Researcher: This site on a TonB family protein from Pseudomonadota mixes exposed backbone, greasy side chains and charges of both signs. How can a nanobody cover the nonpolar parts and still satisfy the polar ones?

The target is: MSARVIANVMPELPESLRDKPLEATVVVRFAIAADGNATATLIQATPDPRINQWLLGVFKHWRFFPALRDNAPVASTLEIRQPVSVQ

The starting nanobody is: QVQLQESGGGLVQAGGSLRLSCVASGRTFDDYYDVWFRQAPGKERKFVAAIYDRDTRYAESVKGRFTISRDNAKNTVHLQMNSLKPEDTAVYYCHSRDFPTGRDYWGKGTQVTVSS

Computed backbone of the complex, before any changes:
């Protein structure tokens, strides 16, 4: 049974980070421990380091059920493509 | 400090029902999930059910028979166990993962015995 995303809130980008148009897709890798603790890495980031730092703060609040093998929680990874748009 | 205490275990005949409760005391955060595990004698601890907010997950062997639920006002998680089988005999543990602090909490367990 695979890991499942159970909370994935994406707030609006703060106005202070909207000073230039941007259209990008990030690829975030979540390492999900057997206890459900997850850490995020941007394996494909935006060109704006300020937005990248903000995104990592957002992803800290994402929640997961861990994967199961033979009814035991196991560590796993998920990669998620997240579009980012500033108009 | 968070402390977890299970209750509601006991001896029941096959086909019967039990309702387990796990009361959390000292909890100051609401961003956590709760899991029921069980451990039969001489076996590894196994996942039974989990809940986060309204999202639930069940082990395949209990799906349709067990229901996990949460009473946030009382800081209590429940496991309603119906259609019990002898293979459900185990010590049942509640486990909580507190996301803001990264800490895990375990109850001491409650024995469930299902006789044929």
């Amino acid at each position: 049974m695979s890991a499942r995303v159970i909370a994935n809130v994406m707030p609006e980008l703060p106005e202070s980070l909207r000073d230039k148009p941007l259209e990008a897709t990030v690829v975030v890798r979540f390492a999900i421990a057997a206890d459900g603790n997850a850490t995020a890495t941007l394996i494909q980031a935006t060109p704006d380091p300020r937005i990248n730092q903000w995104l990592l703060g957002v992803f800290k609040h994402w929640r997961f059920f861990p994967a199961l093998r033979d009814n035991a929680p196991v560590a796993s990874t998920l990669e998620i493509r997240q579009p980012v748009s500033v108009q | 400090q968070v402390q977890l205490q299970e209750s509601g275990g006991g001896l029941v005949q096959a086909g019967g029902s039990l309702r387990l409760s796990c009361v959390a005391s000292g909890r100051t955060f609401d961003d956590y999930y709760d899991v029921w595990f069980r451990q039969a004698p001489g076996k590894e601890r196994k996942f039974v059910a989990a809940i986060y907010d309204r999202d639930t997950r069940y082990a395949e062997s209990v799906k349709g028979r067990f229901t996990i639920s949460r009473d946030n006002a009382k800081n209590t998680v429940h496991l309603q166990m119906n259609s019990l089988k002898p293979e459900d005999t185990a010590v049942y543990y509640c486990h909580s993962r507190d996301f803001p602090t990264g800490r895990d909490y375990w109850g001491k367990g409650t024995q469930v015995t299902v006789s044929s």

Modeller: Its CDR2 lies against the target's Ile6, Phe65 and N-terminus, while CDR1 and CDR3 reach Asp35 and Arg63, and the framework meets the loop from Leu68 to Pro73. Numbering runs sequentially along each chain, with no antibody scheme. All structures and binding effects here are computed, not measured.

Researcher: The start is our current lead. What about T101S in CDR3, where Thr101 has no lasting contact with the target?

Modeller: Predicted binding is essentially unchanged. Ser101 makes no steady contact either, so the lost methyl probably matters little. Thr101 stays.

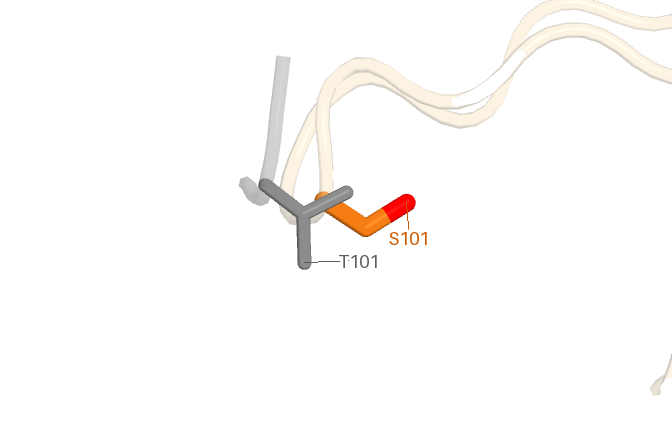
T101S, with no target residue near enough to draw; close-ups show old side chains in gray, new ones in orange and target residues in blue. Throughout, dashed lines are the polar contacts of just the one model drawn; only those that persist from model to model count as bonds in the text.

Researcher: And D55W+F99T? Asp55 in CDR2 rests against the target's Ile6 and Phe65, and Phe99 in CDR3 against its Arg63.

Modeller: Predicted binding is much weaker, and no reliable pose emerges. Tryptophan may be too bulky or threonine too small, but the pair cannot separate these effects.

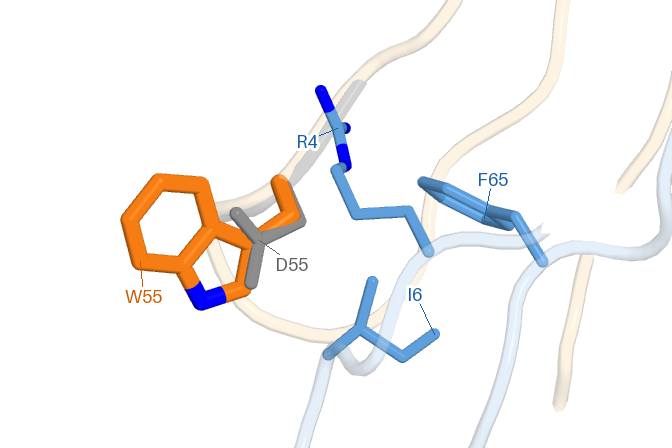
D55W, laid onto the earlier pose, near target Arg4, Ile6 and Phe65.

Researcher: Arg57 in CDR2 touches the target's Met1 and Phe65 and hydrogen-bonds to the backbone of Ser2 and Pro66, though it sits near the like-charged Arg4. What does R57V do?

Modeller: It weakens predicted binding and leaves the pose uncertain. Valine has neither arginine's reach nor its hydrogen-bond donors, which probably outweighs any relief from repulsion.

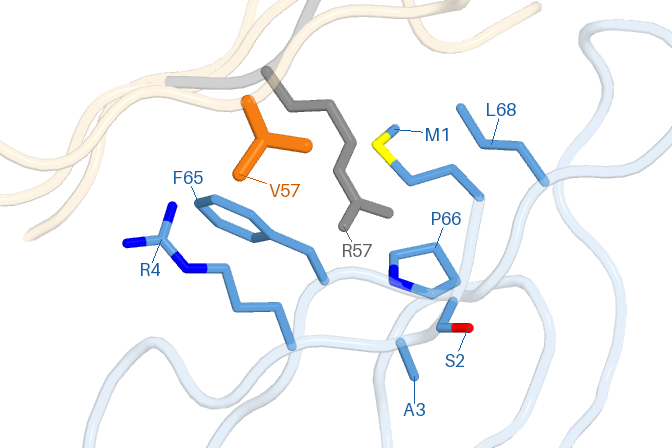
R57V amid target Met1, Ser2, Arg4, Phe65 and Pro66.

Researcher: How does F99L fare, changing the ring that lies against the target's Arg63?

Modeller: Predicted binding is weaker, with no dependable pose. An aromatic face can stack on arginine's flat, charged tip, and leucine may be a poor substitute.

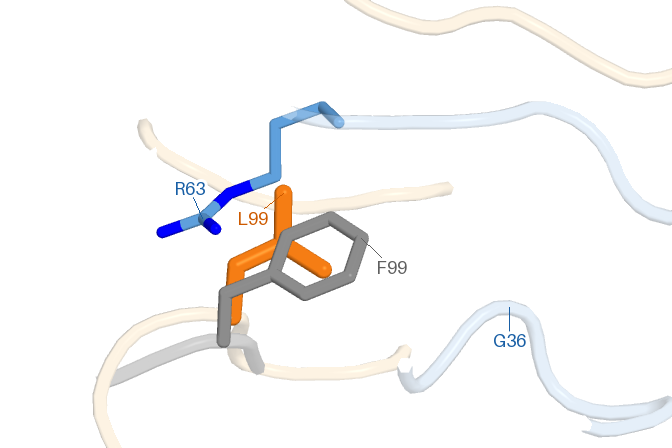
F99L, laid onto the earlier pose, near target Gly36 and Arg63.

Researcher: What about D55N, at the aspartate touching the target's Ile6 and Phe65?

Modeller: This design has much stronger predicted binding and becomes the current lead. Asn55 keeps that packing and hydrogen-bonds to the backbone of Ile6. Elsewhere, the binder's Tyr33 gains contact with Phe65, and its Arg97 bonds to the backbone of Asp35. A likely benefit is that a charge no longer has to shed water against a greasy patch.

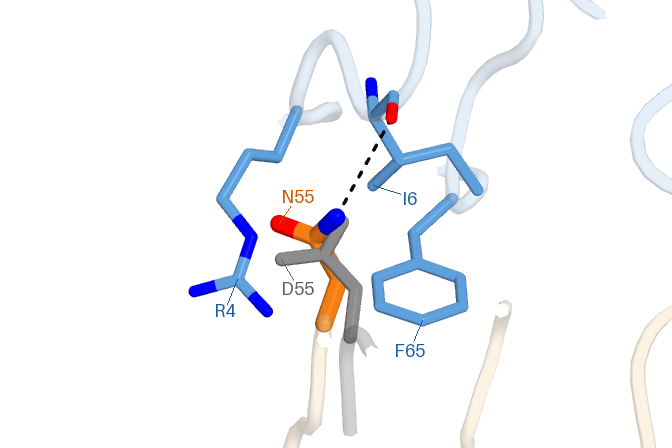
D55N beside target Arg4, Ile6 and Phe65.

Researcher: Asp31 in CDR1 forms a salt bridge with the target's Arg63. What happens with D31Y?

Modeller: Predicted binding becomes much weaker, and the nanobody cannot be placed with confidence. Tyrosine is large and neutral, so losing the charge pair is a plausible cause.

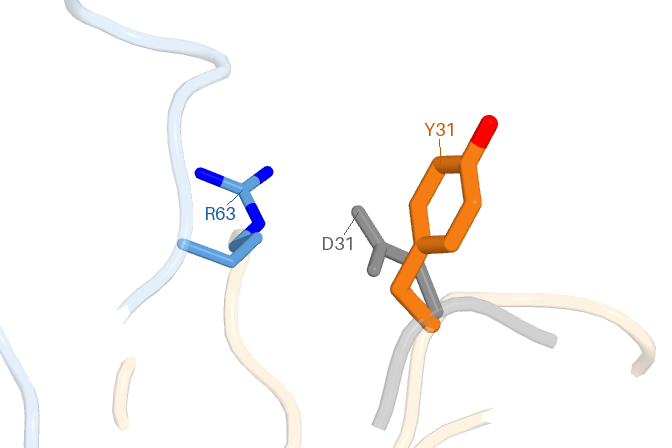
D31Y, laid onto the earlier pose, near target Arg63.

Researcher: And D31P, at that same partner of Arg63?

Modeller: Again predicted binding is far weaker, without a trustworthy pose. Proline may distort the loop, but what it shares with tyrosine is the missing negative charge. Asp31 stays.

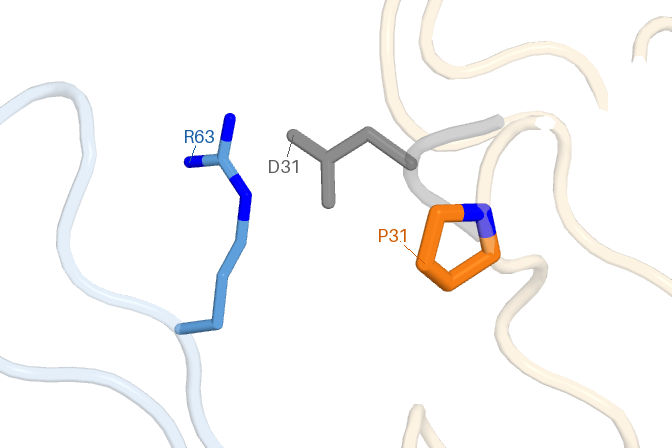
D31P, laid onto the earlier pose, near target Arg63.

Researcher: Tyr33 in CDR1 hydrogen-bonds to the backbone of the target's Asp35 and leans on Phe65. How about Y33R?

Modeller: The result is much weaker predicted binding and no settled pose. Although Asp35 is nearby, arginine may bring charge into a spot better suited to nonpolar packing.

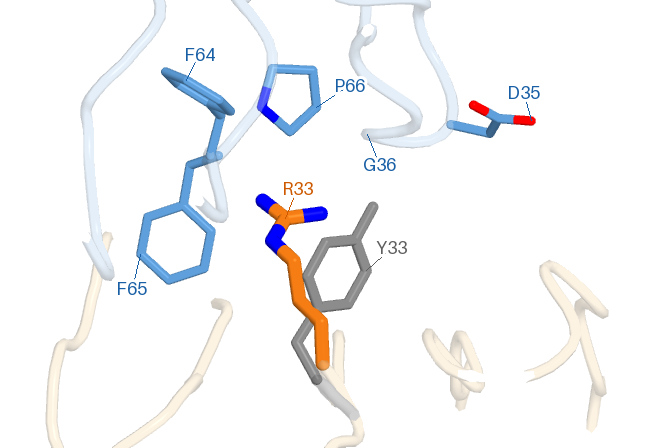
Y33R, laid onto the earlier pose, near target Asp35, Gly36, Phe65 and Pro66.

Researcher: Consider T56N+R57S in CDR2. Thr56 makes a backbone hydrogen bond to the target's Arg4, while Arg57 touches Met1 and Phe65 and bonds to Ser2 and Pro66.

Modeller: Together they make predicted binding far weaker, with the pose unresolved. Serine, like valine, is probably too short to do arginine's job, though the replacement at 56 could contribute.

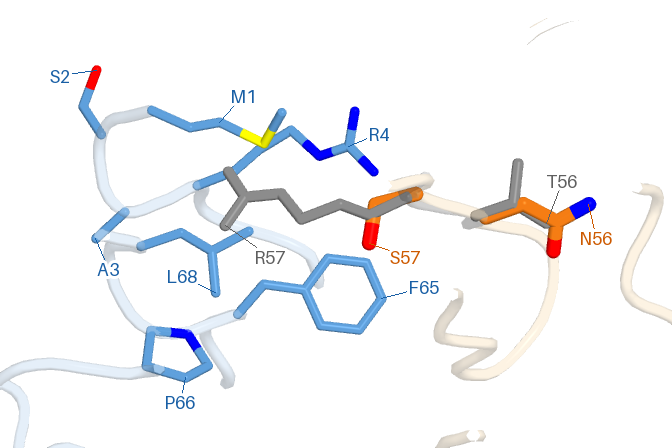
T56N+R57S, laid onto the earlier pose, near target Met1, Ser2, Arg4, Phe65 and Pro66.

Researcher: In CDR3, Arg97 lies against the target's Asp35, forming a salt bridge and bonding to its backbone. The binder's Asp104 sits near that same negative charge. What comes of R97K+D104N?

Modeller: Predicted binding is stronger, making this the current lead. Lys97 keeps the salt bridge, fits against Asp35, Gly36 and Asn37, and hydrogen-bonds to Asn37. Asn104 touches Asp35 and hydrogen-bonds to it. Turning a repelling neighbor into a partner plausibly helps, but neither replacement can be credited alone.

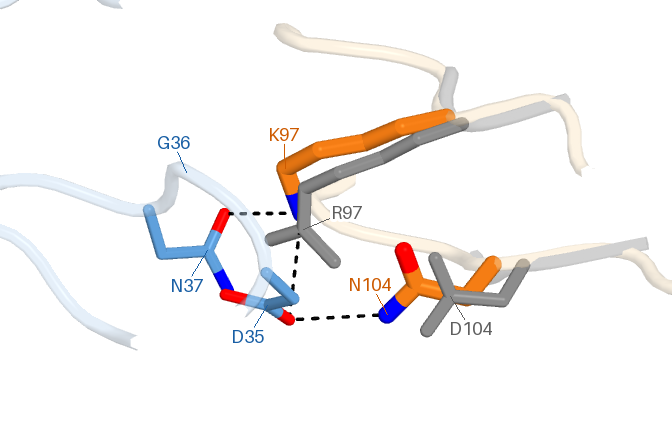
R97K+D104N beside target Asp35, Gly36 and Asn37.

Researcher: Arg57 now touches the target's Met1, Arg4 and Phe65, still bonding to the Ser2 and Pro66 backbone. What would R57L do?

Modeller: Much weaker binding is predicted. Leu57 retains only the Phe65 contact. The binder's Tyr33 also leaves Pro66 and its Asn55 leaves Phe65, although Lys97 gains a bond to the Asp35 backbone. Arginine seems to tie the target's N-terminus to the Pro66 loop in a way that nonpolar contact cannot replace.

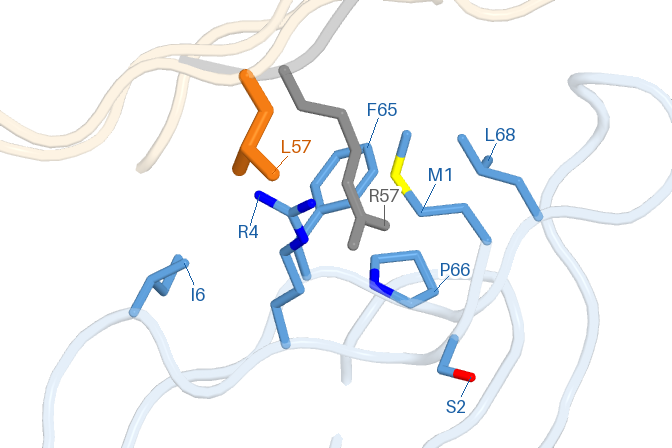
R57L amid target Met1, Ser2, Arg4, Phe65 and Pro66.

Researcher: And D31S+K97N? Asp31 pairs with the target's Arg63, while Lys97 pairs with Asp35 and contacts Gly36 and Asn37.

Modeller: Predicted binding is far weaker, and no convincing pose is found. Both replacements remove a charge used in a salt bridge, which probably explains it, though their shares are unknown.

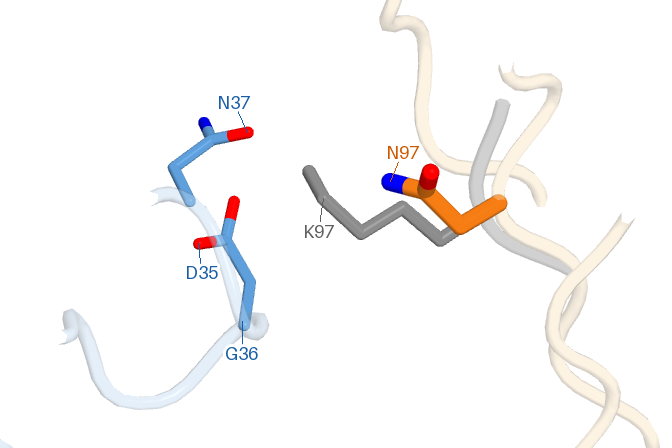
K97N, laid onto the earlier pose, near target Asp35, Gly36 and Asn37.

Researcher: Tyr33 currently bonds to the target's Asp35 backbone and rests on Phe65 and Pro66. How does Y33M do?

Modeller: It gives stronger predicted binding and becomes the current lead. Met33 keeps the Phe65 and Pro66 packing without the hydrogen bond, while the binder's Tyr52 loses contact with Ala7 and its Lys97 with Gly36. These contacts do not explain the gain. Perhaps a flexible, uncharged chain fits this nonpolar spot better than tyrosine or arginine.

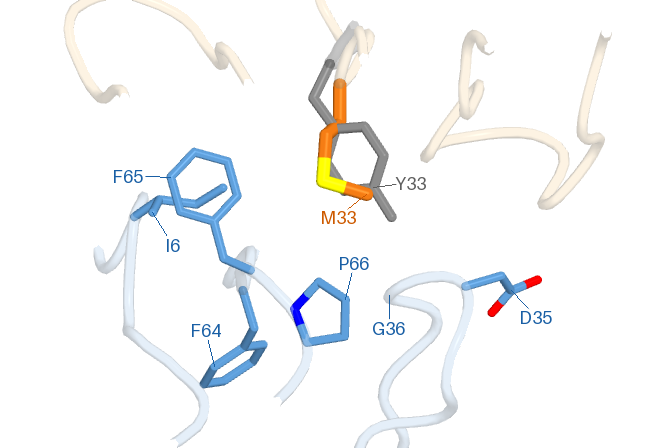
Y33M near target Asp35, Gly36, Phe65 and Pro66.

Researcher: What about Y58L+F99L? Tyr58 in CDR2 only grazes the target's Met1, and Phe99 lies against Arg63.

Modeller: With this pair, predicted binding is much weaker. Leu58 still brushes Met1 and Leu99 still touches Arg63, but the binder's Asn104 loses its hydrogen bond to Asp35. F99L alone was unfavorable in an earlier design, so the missing ring probably contributes. The effect of Y58L is not isolated.

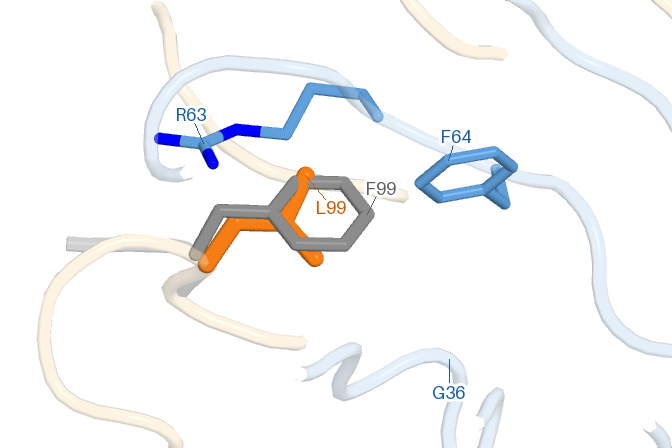
F99L beside target Gly36, Arg63 and Phe64.

Researcher: And F99S, at the same ring on Arg63?

Modeller: Here too predicted binding is far weaker. Ser99 still touches Arg63, but the binder's Lys97 loses its salt bridge with Asp35 while regaining contact with Gly36. The ring may both cover Arg63 and hold CDR3 in position, so Phe99 stays.

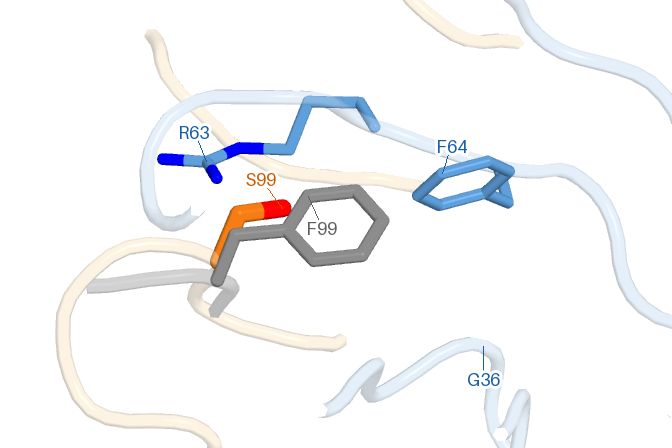
F99S beside target Gly36, Arg63 and Phe64.

Researcher: Asn55 hydrogen-bonds to the target's Ile6 backbone and touches Ile6 and Phe65. What does N55I change?

Modeller: Predicted binding stays about the same, so Asn55 remains. Ile55 keeps the packing but lacks the hydrogen bond. The binder's Arg57 is no longer close to Arg4's charge, and its Lys97 loses the bond to Asn37. Since isoleucine does about as well, the earlier gain at 55 probably owed more to removing the charge than to adding a hydrogen bond.

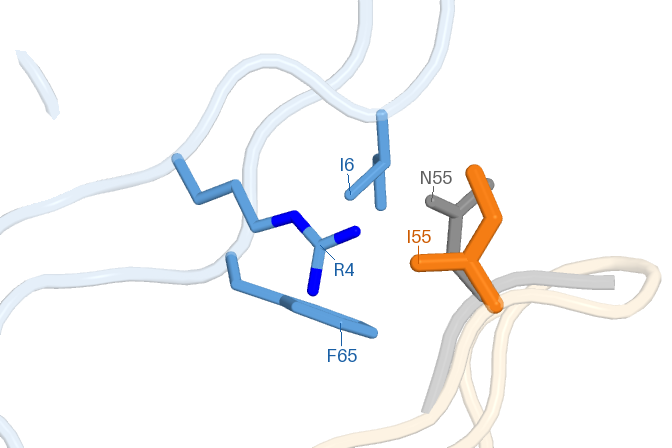
N55I beside target Arg4, Ile6 and Phe65.

Researcher: Which design comes out best overall?

Modeller: The one carrying Y33M+D55N+R97K+D104N. Its predicted binding is much stronger than the start's, and its modelled interface is confident.

Its sequence is: QVQLQESGGGLVQAGGSLRLSCVASGRTFDDYMDVWFRQAPGKERKFVAAIYDRNTRYAESVKGRFTISRDNAKNTVHLQMNSLKPEDTAVYYCHSKDFPTGRNYWGKGTQVTVSS

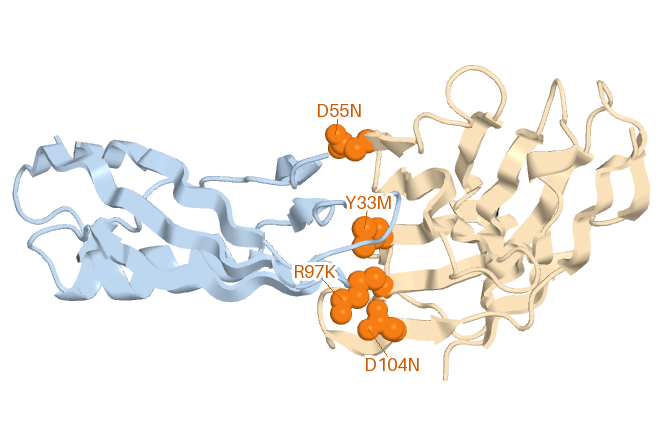
The final complex, with the target pale blue, the binder pale orange and side chains that differ from the start as orange spheres.

Researcher: So what does this target want from a binder?

Modeller: The predictions favor uncharged side chains on the patch formed by the target's Ile6, Phe65 and Pro66: methionine at binder position 33, and asparagine or isoleucine at 55. At the edges they favor Asp31 and an aromatic Phe99 against the target's Arg63, and Arg57 reaching the Ser2 and Pro66 backbone. The target's Asp35 is best served by a positive residue at 97 with a neutral hydrogen-bonding partner at 104, a combination assessed only as a pair.

The binder's Ala50 and Tyr52 also cover Phe65, Thr56 bonds to Arg4 through backbone, and framework Phe37, Lys46 and Phe47 hold the loop from Leu68 to Pro73, though none is varied alone.

The predictions argue against arginine at 33, aspartate at 55, shortening Arg57, removing the ring at 99 and giving up the salt bridges. Charge appears to help where it has a well-placed partner, and to hurt where it presses on nonpolar surface.